# Reading the SDR oxidoreductase surface, one mutation at a time

The target is an SDR family NAD(P)-dependent oxidoreductase from Oxalicibacterium faecigallinarum.

Target sequence: MTHRTHPLQNKVAIVIDAAHGIGAELAHQLAHAGALVVVQYRAVQRQAAHRVEEEIFACGGRAWAVPANPYSASDIAFLLEQTQQGFGTPDIIIACESNDDMLRQQFGTHAEKVWLLSDAAGCTRKNCTLPANASCALVRIITQATRNAALQQGRHPVTTDDEEEMARSGDWLTAHAHV

Starting binder: MDEALEELLEEAEREGAPPEVIRRYYRLYEIYIEKNGSAPSFREFLEKNREYFEADEELYRRD

Structure prediction before any mutation:
């Protein structure tokens, strides 16, 4: 008997760029749906990624933060090896950046498990390796996380002509230099 | 509490190593047991992951 309230129970999901923003939101929602979530992060975002992992654990979820450069073939191999040894073979890989077929190709035999955010918006079923209920849940999760991210951006327009732009431009690089 | 976990945490305290990394790997170990139904000891699990575990410790200390 499968758990109807956990449609991704025991599915292994890798979320690319999961230390903040939409990636962190996806990691939380996937874990809530029962997935084992690998939180991929760039090394400079280590503390933020570990915070996501701790938050997921505190809510009863299961997550593991793994450092990698997603555009490095050797780092992707490391990410996949860590995933396999810890959680098992990945079922789902979510790329939170723009559509990038090069990223998909780096996952080799797992390339068809890669979901771009645009895949949910287009309602395509490119990843047919999941049961229908899991695929529907994944589409809902990606759609909801994308909408939530867009609403946050809409509340605080990021135009360069805002009166408060120095808080955005002056501190961003410094805040990430020492992580 | 797992006896191996307590021993490793005590060793980390004596050596000044970050206990947070040990606790993170113990959570991974518990997930591994849950999925596989059986497992090596926690020490054996860490040994299989030794180079990654040590890299994580090094990254933690850079702060």
């Amino acid at each position: 008997m499968t758990h109807r309230t956990h449609p991704l129970q025991n599915k292994v999901a890798i979320v690319i760029d999961a230390a903040h923003g939409i990636g962190a939101e996806l990691a939380h929602q996937l874990a809530h749906a029962g997935a084992l979530v690998v939180v991929q992060y760039r090394a400079v975002q280590r503390q933020a990624a570990h915070r996501v992992e701790e938050e997921i654990f505190a809510c009863g979820g299961r997550a593991w933060a793994v450092p990698a450069n997603p555009y490095s073939a050797s780092d992707i191999a490391f990410l996949l090896e860590q995933t396999q040894q810890g959680f098992g073979t990945p079922d789902i890989i979510i790329a939170c950046e723009s559509n990038d077929d090069m990223l998909r190709q780096q996952f080799g035999t797992h390339a068809e498990k890669v979901w771009l955010l645009s895949d949910a918006a287009g309602c395509t079923r490119k990843n047919c390796t999941l049961p229908a209920n899991a695929s529907c849940a994944l589409v809902r999760i990606i759609t909801q996380a994308t909408r939530n991210a867009a609403l946050q951006q809409g509340r605080h327009p990021v135009t360069t002509d805002d009166e408060e732009e120095m808080a955005r431009s002056g501190d961003w690089l410094t805040a990430h230099a020492h992580v | 509490m797992d006896e191996a976990l307590e021993e490793l945490l005590e060793e980390a305290e004596r050596e000044g190593a970050p206990p947070e990394v040990i606790r993170r790997y113990y959570r991974l170990y518990e997930i591994y047991i849950e999925k596989n139904g059986s497992a090596p000891s926690f020490r054996e699990f860490l040994e299989k992951n030794r180079e990654y575990f040590e890299a994580d410790e090094e990254l933690y200390r850079r702060d």

Every structure here is a computed model, and whether a mutation helps, hurts or leaves binding unchanged is likewise a calculated verdict, not a measurement.

## 1. Round 1: E51R

What happens when the binder's Glu51 becomes arginine? This helix 3 residue has no steady contact with the target in the starting design, which serves as the first running best.

Result: E51R is predicted to strengthen binding by a large margin and becomes the running best. Arg51 forms a salt bridge with the target's Glu81. The likely reason is charge: an acid near Glu81 gives way to a base that can pair with it.

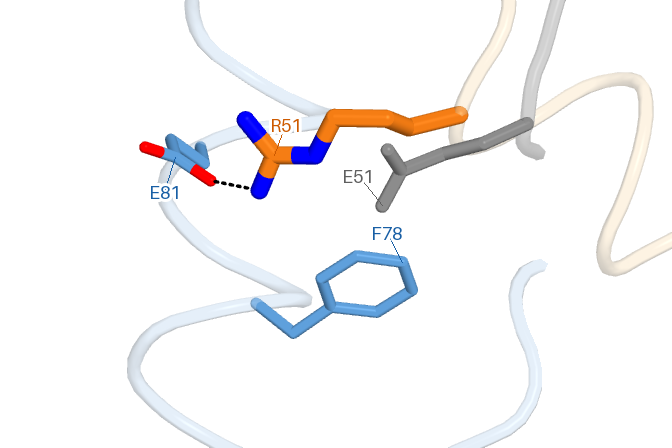
E51R beside the target's Phe78 and Glu81, with the old side chain in gray, the new one in orange and the target's residues in blue. In every panel, a dashed line is a polar contact in that particular model; the text follows the consensus of the predictions, so the two can differ.

## 2. Round 2: L28N

Can a polar side chain stand in for the binder's Leu28? In the middle of helix 2, this leucine rests against the target's Trp64 and Phe87.

Result: The calculation strongly disfavors L28N, and the running best stays as it is. The model finds no reliable placement for the variant, so there are no new contacts to read. Asparagine probably makes a poor partner for two aromatic residues because it is polar where leucine is greasy.

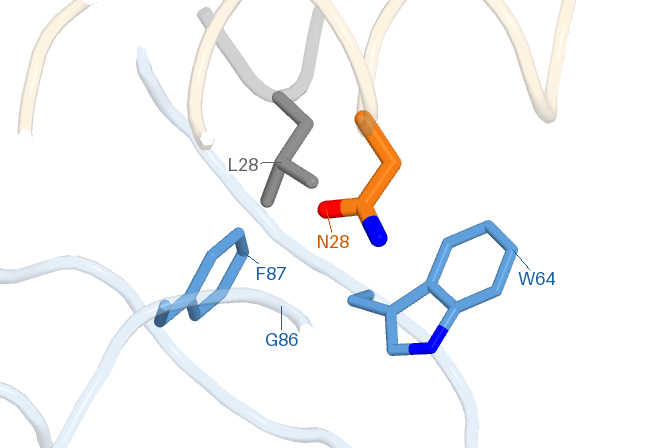
L28N, with the target's Trp64, Gly86 and Phe87.

## 3. Round 3: D56E

Does one more carbon matter at the binder's Asp56? This acid in helix 3 only grazes the target's Pro67.

Result: D56E is predicted to impair binding, so aspartate stays. Yet Glu56 gains contacts: hydrogen bonds to the target's Tyr41 and His50, and packing against Pro67. The cost seems to fall elsewhere. The binder shifts, and Tyr25 loses Trp64, Leu28 loses Phe87 and Tyr52 loses its hydrogen bond to Glu81. The longer side chain may be what displaces it.

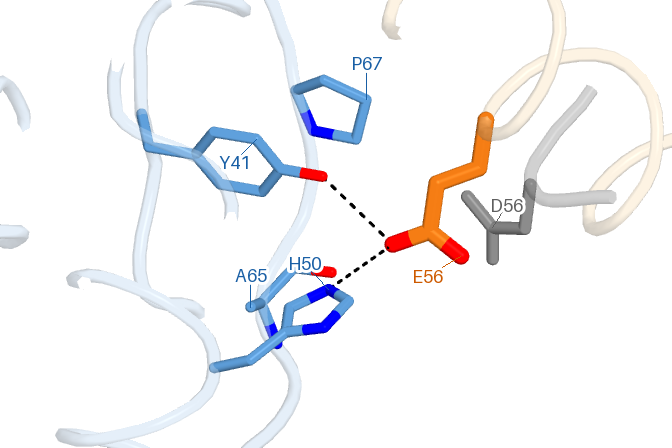
D56E, with the target's Tyr41, His50, Ala65 and Pro67.

## 4. Round 4: F42L/D56E

What if D56E is paired with a change at the binder's Phe42? Phe42 lies in helix 3 without steady target contact, and Asp56 again has only its slight touch on Pro67.

Result: The pair is predicted to weaken binding greatly, and the running best is unchanged. Glu56 makes the same new contacts as before, while Leu42 still makes none. Tyr52 moves from Glu81 to Trp64, and Asp63 loses its salt bridge with Arg46. The drop is larger than for D56E alone, so F42L probably adds harm, though no direct contact shows how.

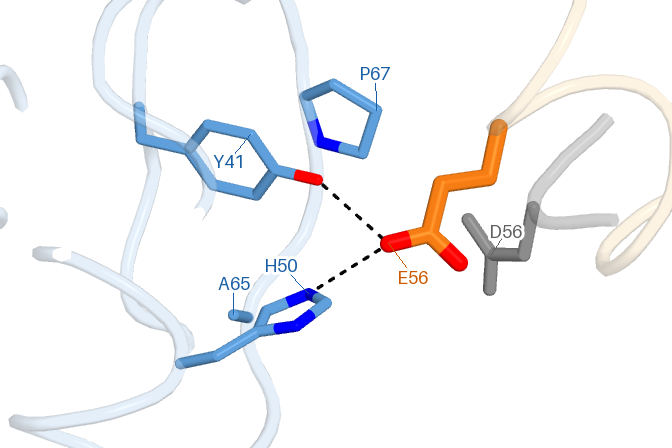
D56E as it appears in this round, with the target's Tyr41, His50, Ala65 and Pro67.

## 5. Round 5: R24Q

Does the binder's Arg24 need its charge? From helix 2 it packs against the target's His50, forms a salt bridge with Glu53 and hydrogen-bonds to the backbone of Ala65.

Result: R24Q is disfavored by the calculation, and arginine remains. Gln24 still hydrogen-bonds to the target's Glu53 and packs against it, but a neutral side chain cannot form the salt bridge. That loss probably contributes. The binder also shifts, costing Tyr25 its contact with Trp64 and Leu28 its contact with Phe87.

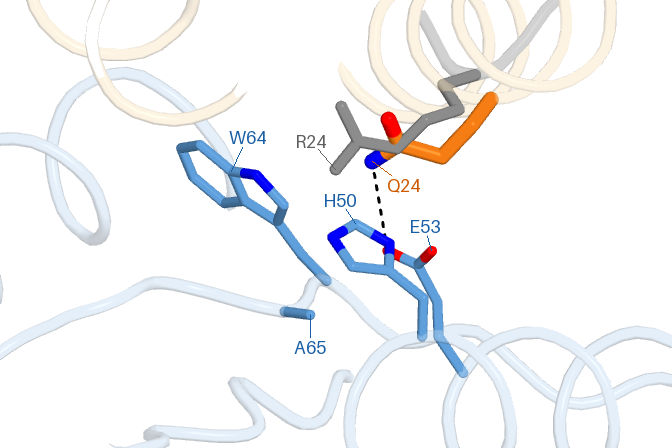
R24Q, with the target's His50, Glu53, Trp64 and Ala65.

## 6. Round 6: A55L/D63E

How does the running best respond to two slightly larger side chains? The binder's Ala55, in helix 3, has no steady target contact. Asp63, at the chain's end, packs against the target's Arg46 and forms a salt bridge with it.

Result: The pair is predicted to improve binding, and both mutations are carried forward. Leu55 now packs against the target's Pro67 and Phe78. Glu63 keeps the salt bridge with Arg46 and adds a hydrogen bond to Gln47. Extra greasy surface and longer acidic reach both plausibly help, but the round cannot divide the credit. Some helix 2 contacts are lost, including Leu28 with Phe87.

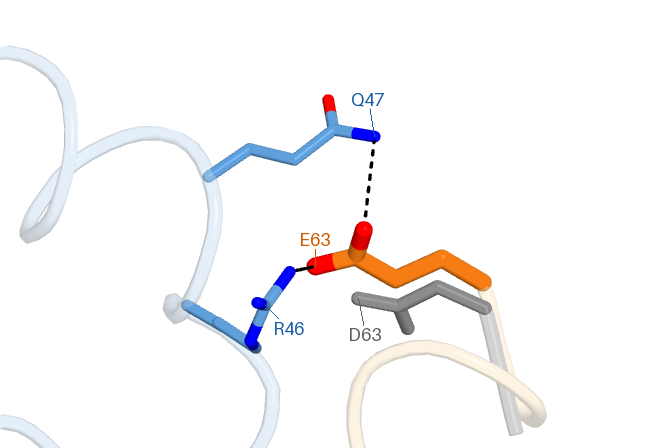
D63E, with the target's Arg46 and Gln47.

## 7. Round 7: L28N/I31V

What do two changes on the binder's helix 2 do together? Leu28 now packs against the target's Trp64 alone, while Ile31 packs against Arg62 and Phe87.

Result: Binding is predicted to weaken severely, so neither mutation is kept. Both new side chains touch the same target residues as the old ones. However, the binder's Asn36 loses its hydrogen bond to the backbone of Gly86, and Asn49 loses its bond to Gln82. Polar Asn28 against Trp64 is a plausible culprit, given that L28N also fared badly alone, but I31V is not isolated.

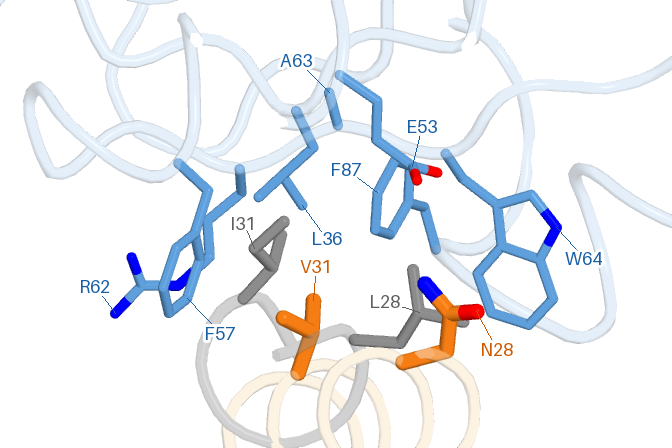
L28N/I31V, with the target's Leu36, Glu53, Phe57, Arg62, Ala63, Trp64 and Phe87.

## 8. Round 8: E34P/N36M

Can the binder's loop after helix 2 do without two polar side chains? Glu34 forms a salt bridge with the target's Arg62, and Asn36 hydrogen-bonds to the backbone of Gly86.

Result: The calculation favors the pair, which becomes the running best. Neither Pro34 nor Met36 has steady target contact. Instead, the neighboring Ile33 packs against the target's Leu36 and Phe87 and forms a backbone-to-backbone hydrogen bond with Gly86. That greasy contact may offset the lost polar ones, but the contacts do not fully explain the gain or say which mutation matters.

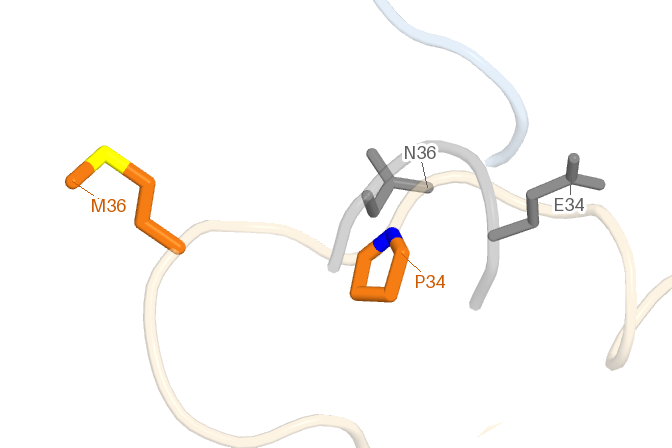
E34P/N36M, with the old binder laid onto the new pose and no target residue close enough to be drawn.

## 9. Round 9: N49D/F53Y

How sensitive is the binder's helix 3 to small polar changes? Asn49 hydrogen-bonds to the target's Gln82, and Phe53 makes only marginal contact with Trp64.

Result: This pair is predicted to impair binding badly, and the running best stands. The variant has no dependable modelled placement. N49D adds a negative charge and F53Y a polar hydroxyl group; either could be unwelcome, and the round does not separate them.

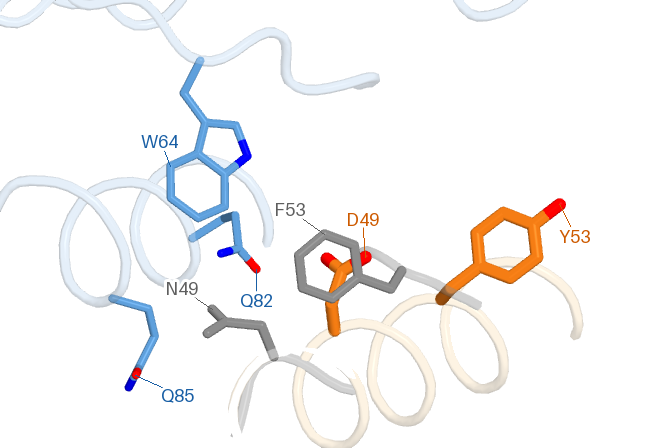
N49D/F53Y laid onto the earlier design's pose, with the target's Trp64, Gln82 and Gln85.

## 10. Round 10: R24H/E63S

What if both charged ends of the binder's contact surface are trimmed? Arg24 packs against the target's His50 and Glu53, hydrogen-bonds to the former and forms a salt bridge with the latter, though it also sits near the like-charged Arg46. Glu63 pairs with Arg46 and hydrogen-bonds to Gln47.

Result: The calculation turns heavily against R24H/E63S, and neither is adopted. The model cannot place the variant with confidence. Serine has no charge to offer Arg46, and histidine is a smaller, weaker base than arginine, so lost charge pairing is a reasonable guess for the pair as a whole.

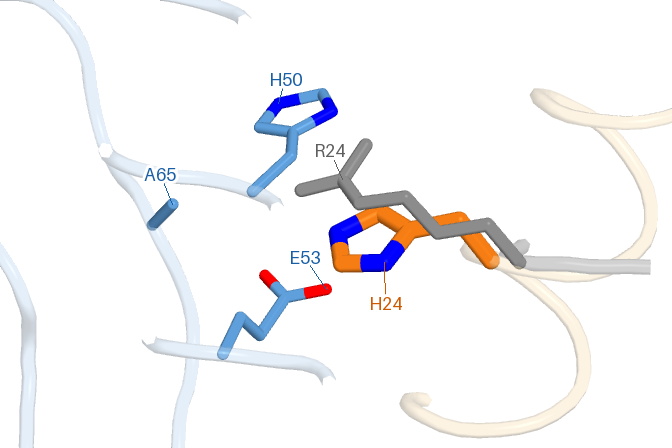
R24H laid onto the earlier design's pose, with the target's His50, Glu53 and Ala65.

## 11. Round 11: F45L

Is any greasy side chain enough at the binder's position 45? Phe45, in helix 3, packs against the target's Trp64.

Result: Apparently not, since F45L is predicted to weaken binding by a wide margin and phenylalanine stays. No trustworthy pose emerges for the variant. Leucine is hydrophobic too, so the loss probably reflects the missing aromatic ring.

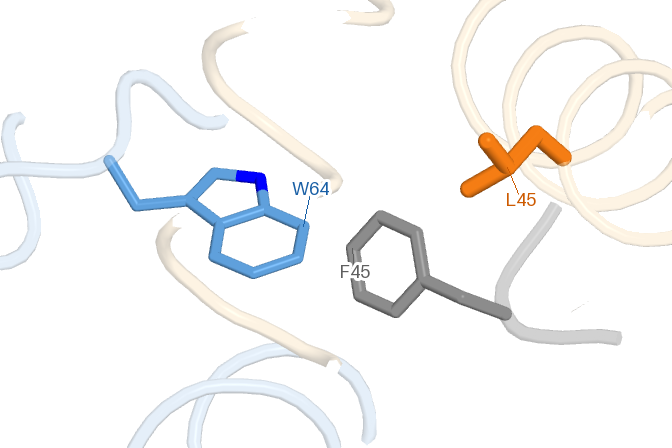
F45L laid onto the earlier design's pose, with the target's Trp64.

## 12. Round 12: L28F/E63Q

Would a larger greasy residue suit position 28 while position 63 loses its charge? The binder's Leu28 packs against the target's Trp64; Glu63 contacts Arg46 and Gln47, with a salt bridge to the former.

Result: The pair is strongly disfavored, leaving the running best in place. The variant's placement is too uncertain to interpret. Phenylalanine may be too bulky, and neutral glutamine cannot form the salt bridge with Arg46, but the two effects remain entangled.

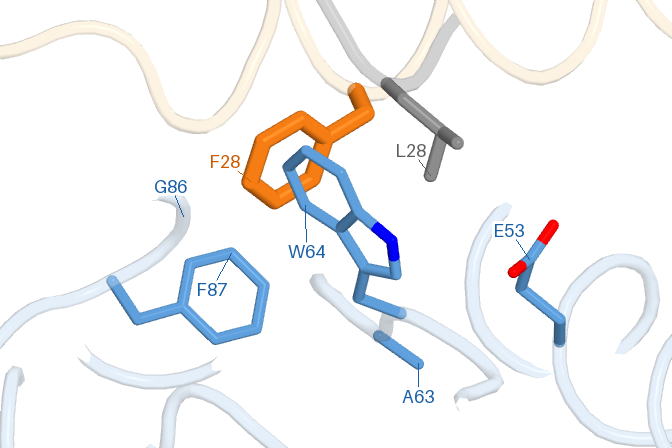
L28F laid onto the earlier design's pose, with the target's Glu53, Ala63, Trp64, Gly86 and Phe87.

## 13. Round 13: R24Y/N49Q

Can an aromatic residue replace the binder's Arg24 while Asn49 is lengthened? Arg24 engages the target's His50 and Glu53, and Asn49 hydrogen-bonds to Gln82.

Result: Predicted binding falls sharply, and both original residues remain. Again the model settles on no credible pose. Tyrosine lacks the positive charge that pairs with Glu53, which may account for part of the fall; the share due to N49Q is unknown.

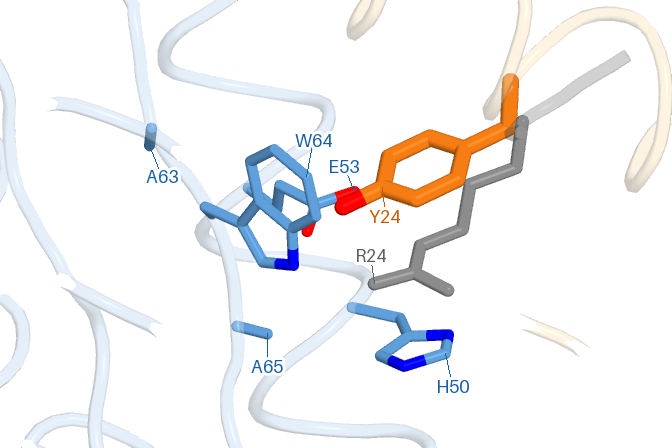
R24Y laid onto the earlier design's pose, with the target's His50, Glu53, Ala63, Trp64 and Ala65.

## 14. Round 14: I31Q

Could a hydrogen-bonding side chain serve at the binder's Ile31? This helix 2 residue packs against the target's Arg62 and Phe87.

Result: I31Q is predicted to impair binding, so isoleucine is retained. Gln31 does gain a hydrogen bond to the backbone of the target's Ala63 and touches Phe57 and Arg62, but it gives up Phe87. Ile33 loses its target contacts as well. Swapping a greasy side chain for a polar one probably costs more here than the new bond returns.

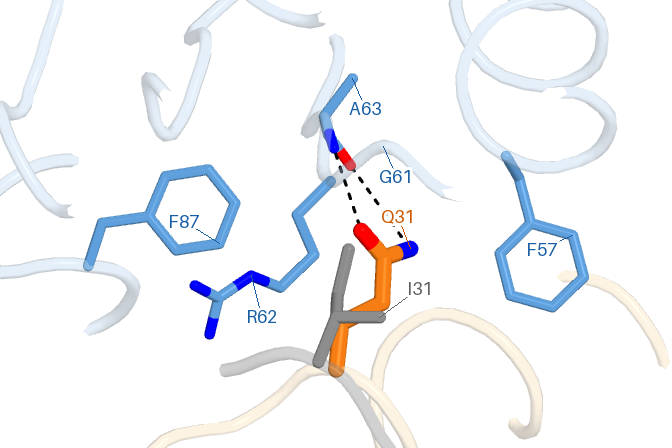
I31Q, with the target's Phe57, Gly61, Arg62, Ala63 and Phe87.

## 15. Round 15: L28A

How much of the binder's Leu28 is needed against the target's Trp64? L28A keeps the residue nonpolar but shortens it.

Result: The change is predicted to weaken binding greatly, and Leu28 stays. The variant has no pose worth interpreting. Alanine is probably too small to cover Trp64 as leucine does.

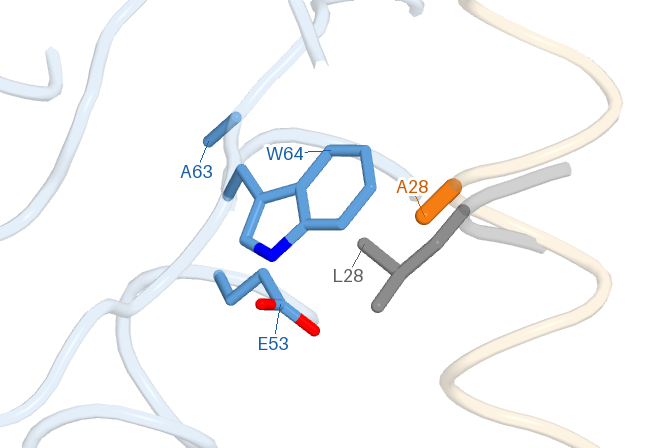
L28A laid onto the earlier design's pose, with the target's Glu53, Ala63 and Trp64.

## 16. Round 16: I33L

Are isoleucine and leucine interchangeable at the binder's position 33? Ile33, in the loop, packs against the target's Leu36 and Phe87 and shares a backbone-to-backbone hydrogen bond with Gly86.

Result: The calculation disfavors I33L, and the running best keeps isoleucine. Leu33 has no steady target contact, although the binder's Lys35 now packs against Phe87. As the two side chains are similarly greasy, the difference probably lies in shape.

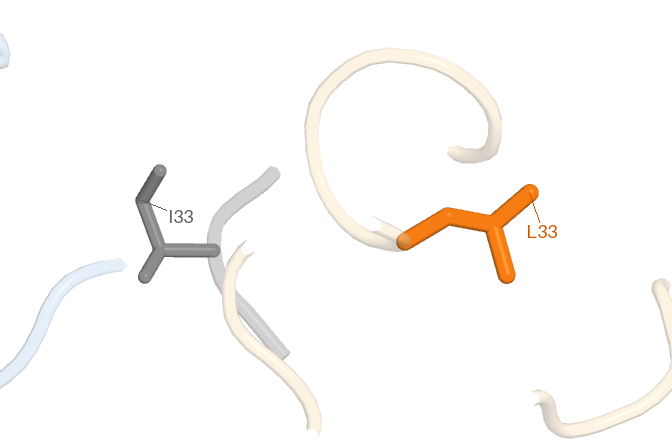
I33L, with the old binder laid onto the new pose and no target residue close enough to be drawn.

## 17. Round 17: I31W/F45I

What if the binder's helix 2 gains an aromatic ring while helix 3 loses one? Ile31 packs against the target's Arg62 and Phe87, and Phe45 against Trp64.

Result: I31W/F45I is predicted to impair binding severely, and neither mutation is kept. The modelled placement is unreliable. Losing the ring beside Trp64 may hurt, as F45L suggests, while tryptophan may be too large at position 31; the pair leaves this open.

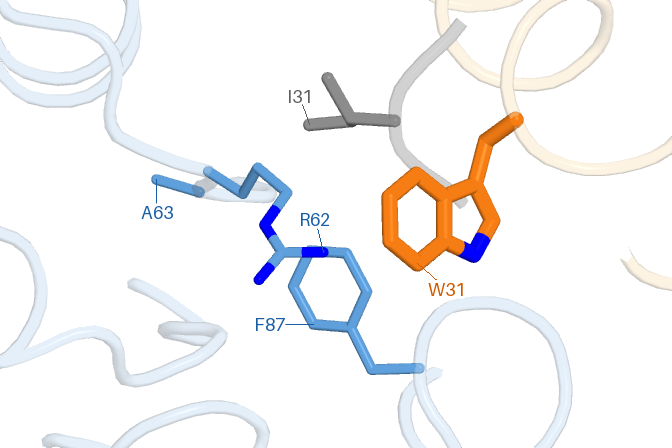
I31W laid onto the earlier design's pose, with the target's Arg62, Ala63 and Phe87.

## 18. Round 18: D56F

Does the binder's position 56 accept a large aromatic residue? In the running best, Asp56 forms a salt bridge with the target's Arg46.

Result: D56F is strongly disfavored, and aspartate stays. No convincing pose is found. Phenylalanine cannot form the salt bridge and is much bulkier, and either property could explain the loss.

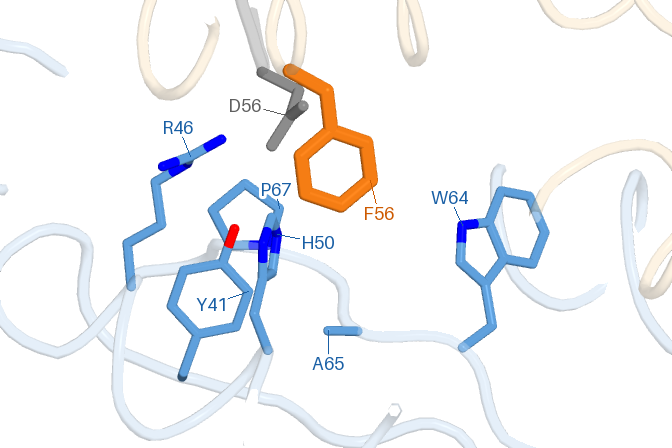
D56F, with the target's Tyr41, Arg46, His50, Trp64, Ala65 and Pro67.

The overall best is therefore the design from round 8, carrying E51R, A55L, D63E, E34P and N36M. It is predicted to bind far better than the starting design.

Final binder: MDEALEELLEEAEREGAPPEVIRRYYRLYEIYIPKMGSAPSFREFLEKNRRYFELDEELYRRE

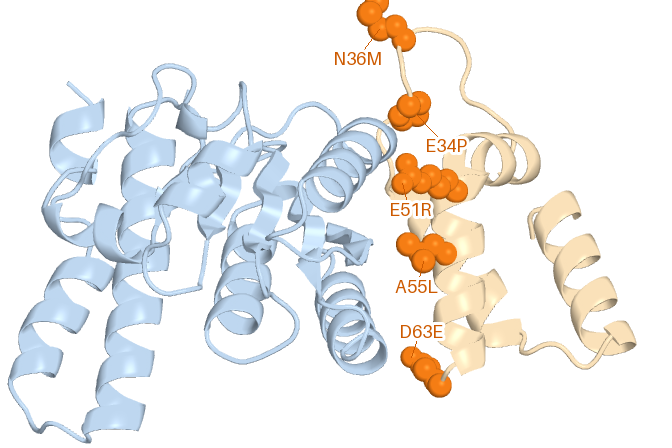
The whole final complex, with the target in pale blue, the binder in pale orange and the side chains that differ from the start as orange spheres.

## What this target wants from a binder

The predictions favor a greasy core flanked by matched charges. Against the target's Trp64, position 28 wants leucine: asparagine and alanine each fail alone, and phenylalanine fails in a pair. Position 45 wants an aromatic ring, since leucine alone is not enough. Near Phe87, isoleucine is favored at 31 over glutamine and at 33 over leucine; valine and tryptophan at 31 were tried only in pairs.

Around this core, charge should complement the target. Arginine at 51 faces Glu81 and brings a large predicted gain by itself. Arginine at 24 faces Glu53, and neutral glutamine is worse. Position 56 favors a compact acid near Arg46: glutamate is worse, and phenylalanine far worse.

Other lessons are less certain. Leucine at 55 and glutamate at 63 help together, as do proline at 34 and methionine at 36, but their separate shares are unknown. Asparagine at 49 was changed only in losing pairs.

What to avoid, then, is a polar or undersized residue against Trp64, an unpaired charge, and the assumption that a new hydrogen bond must help: D56E and I31Q both gain them and are still predicted to bind less well.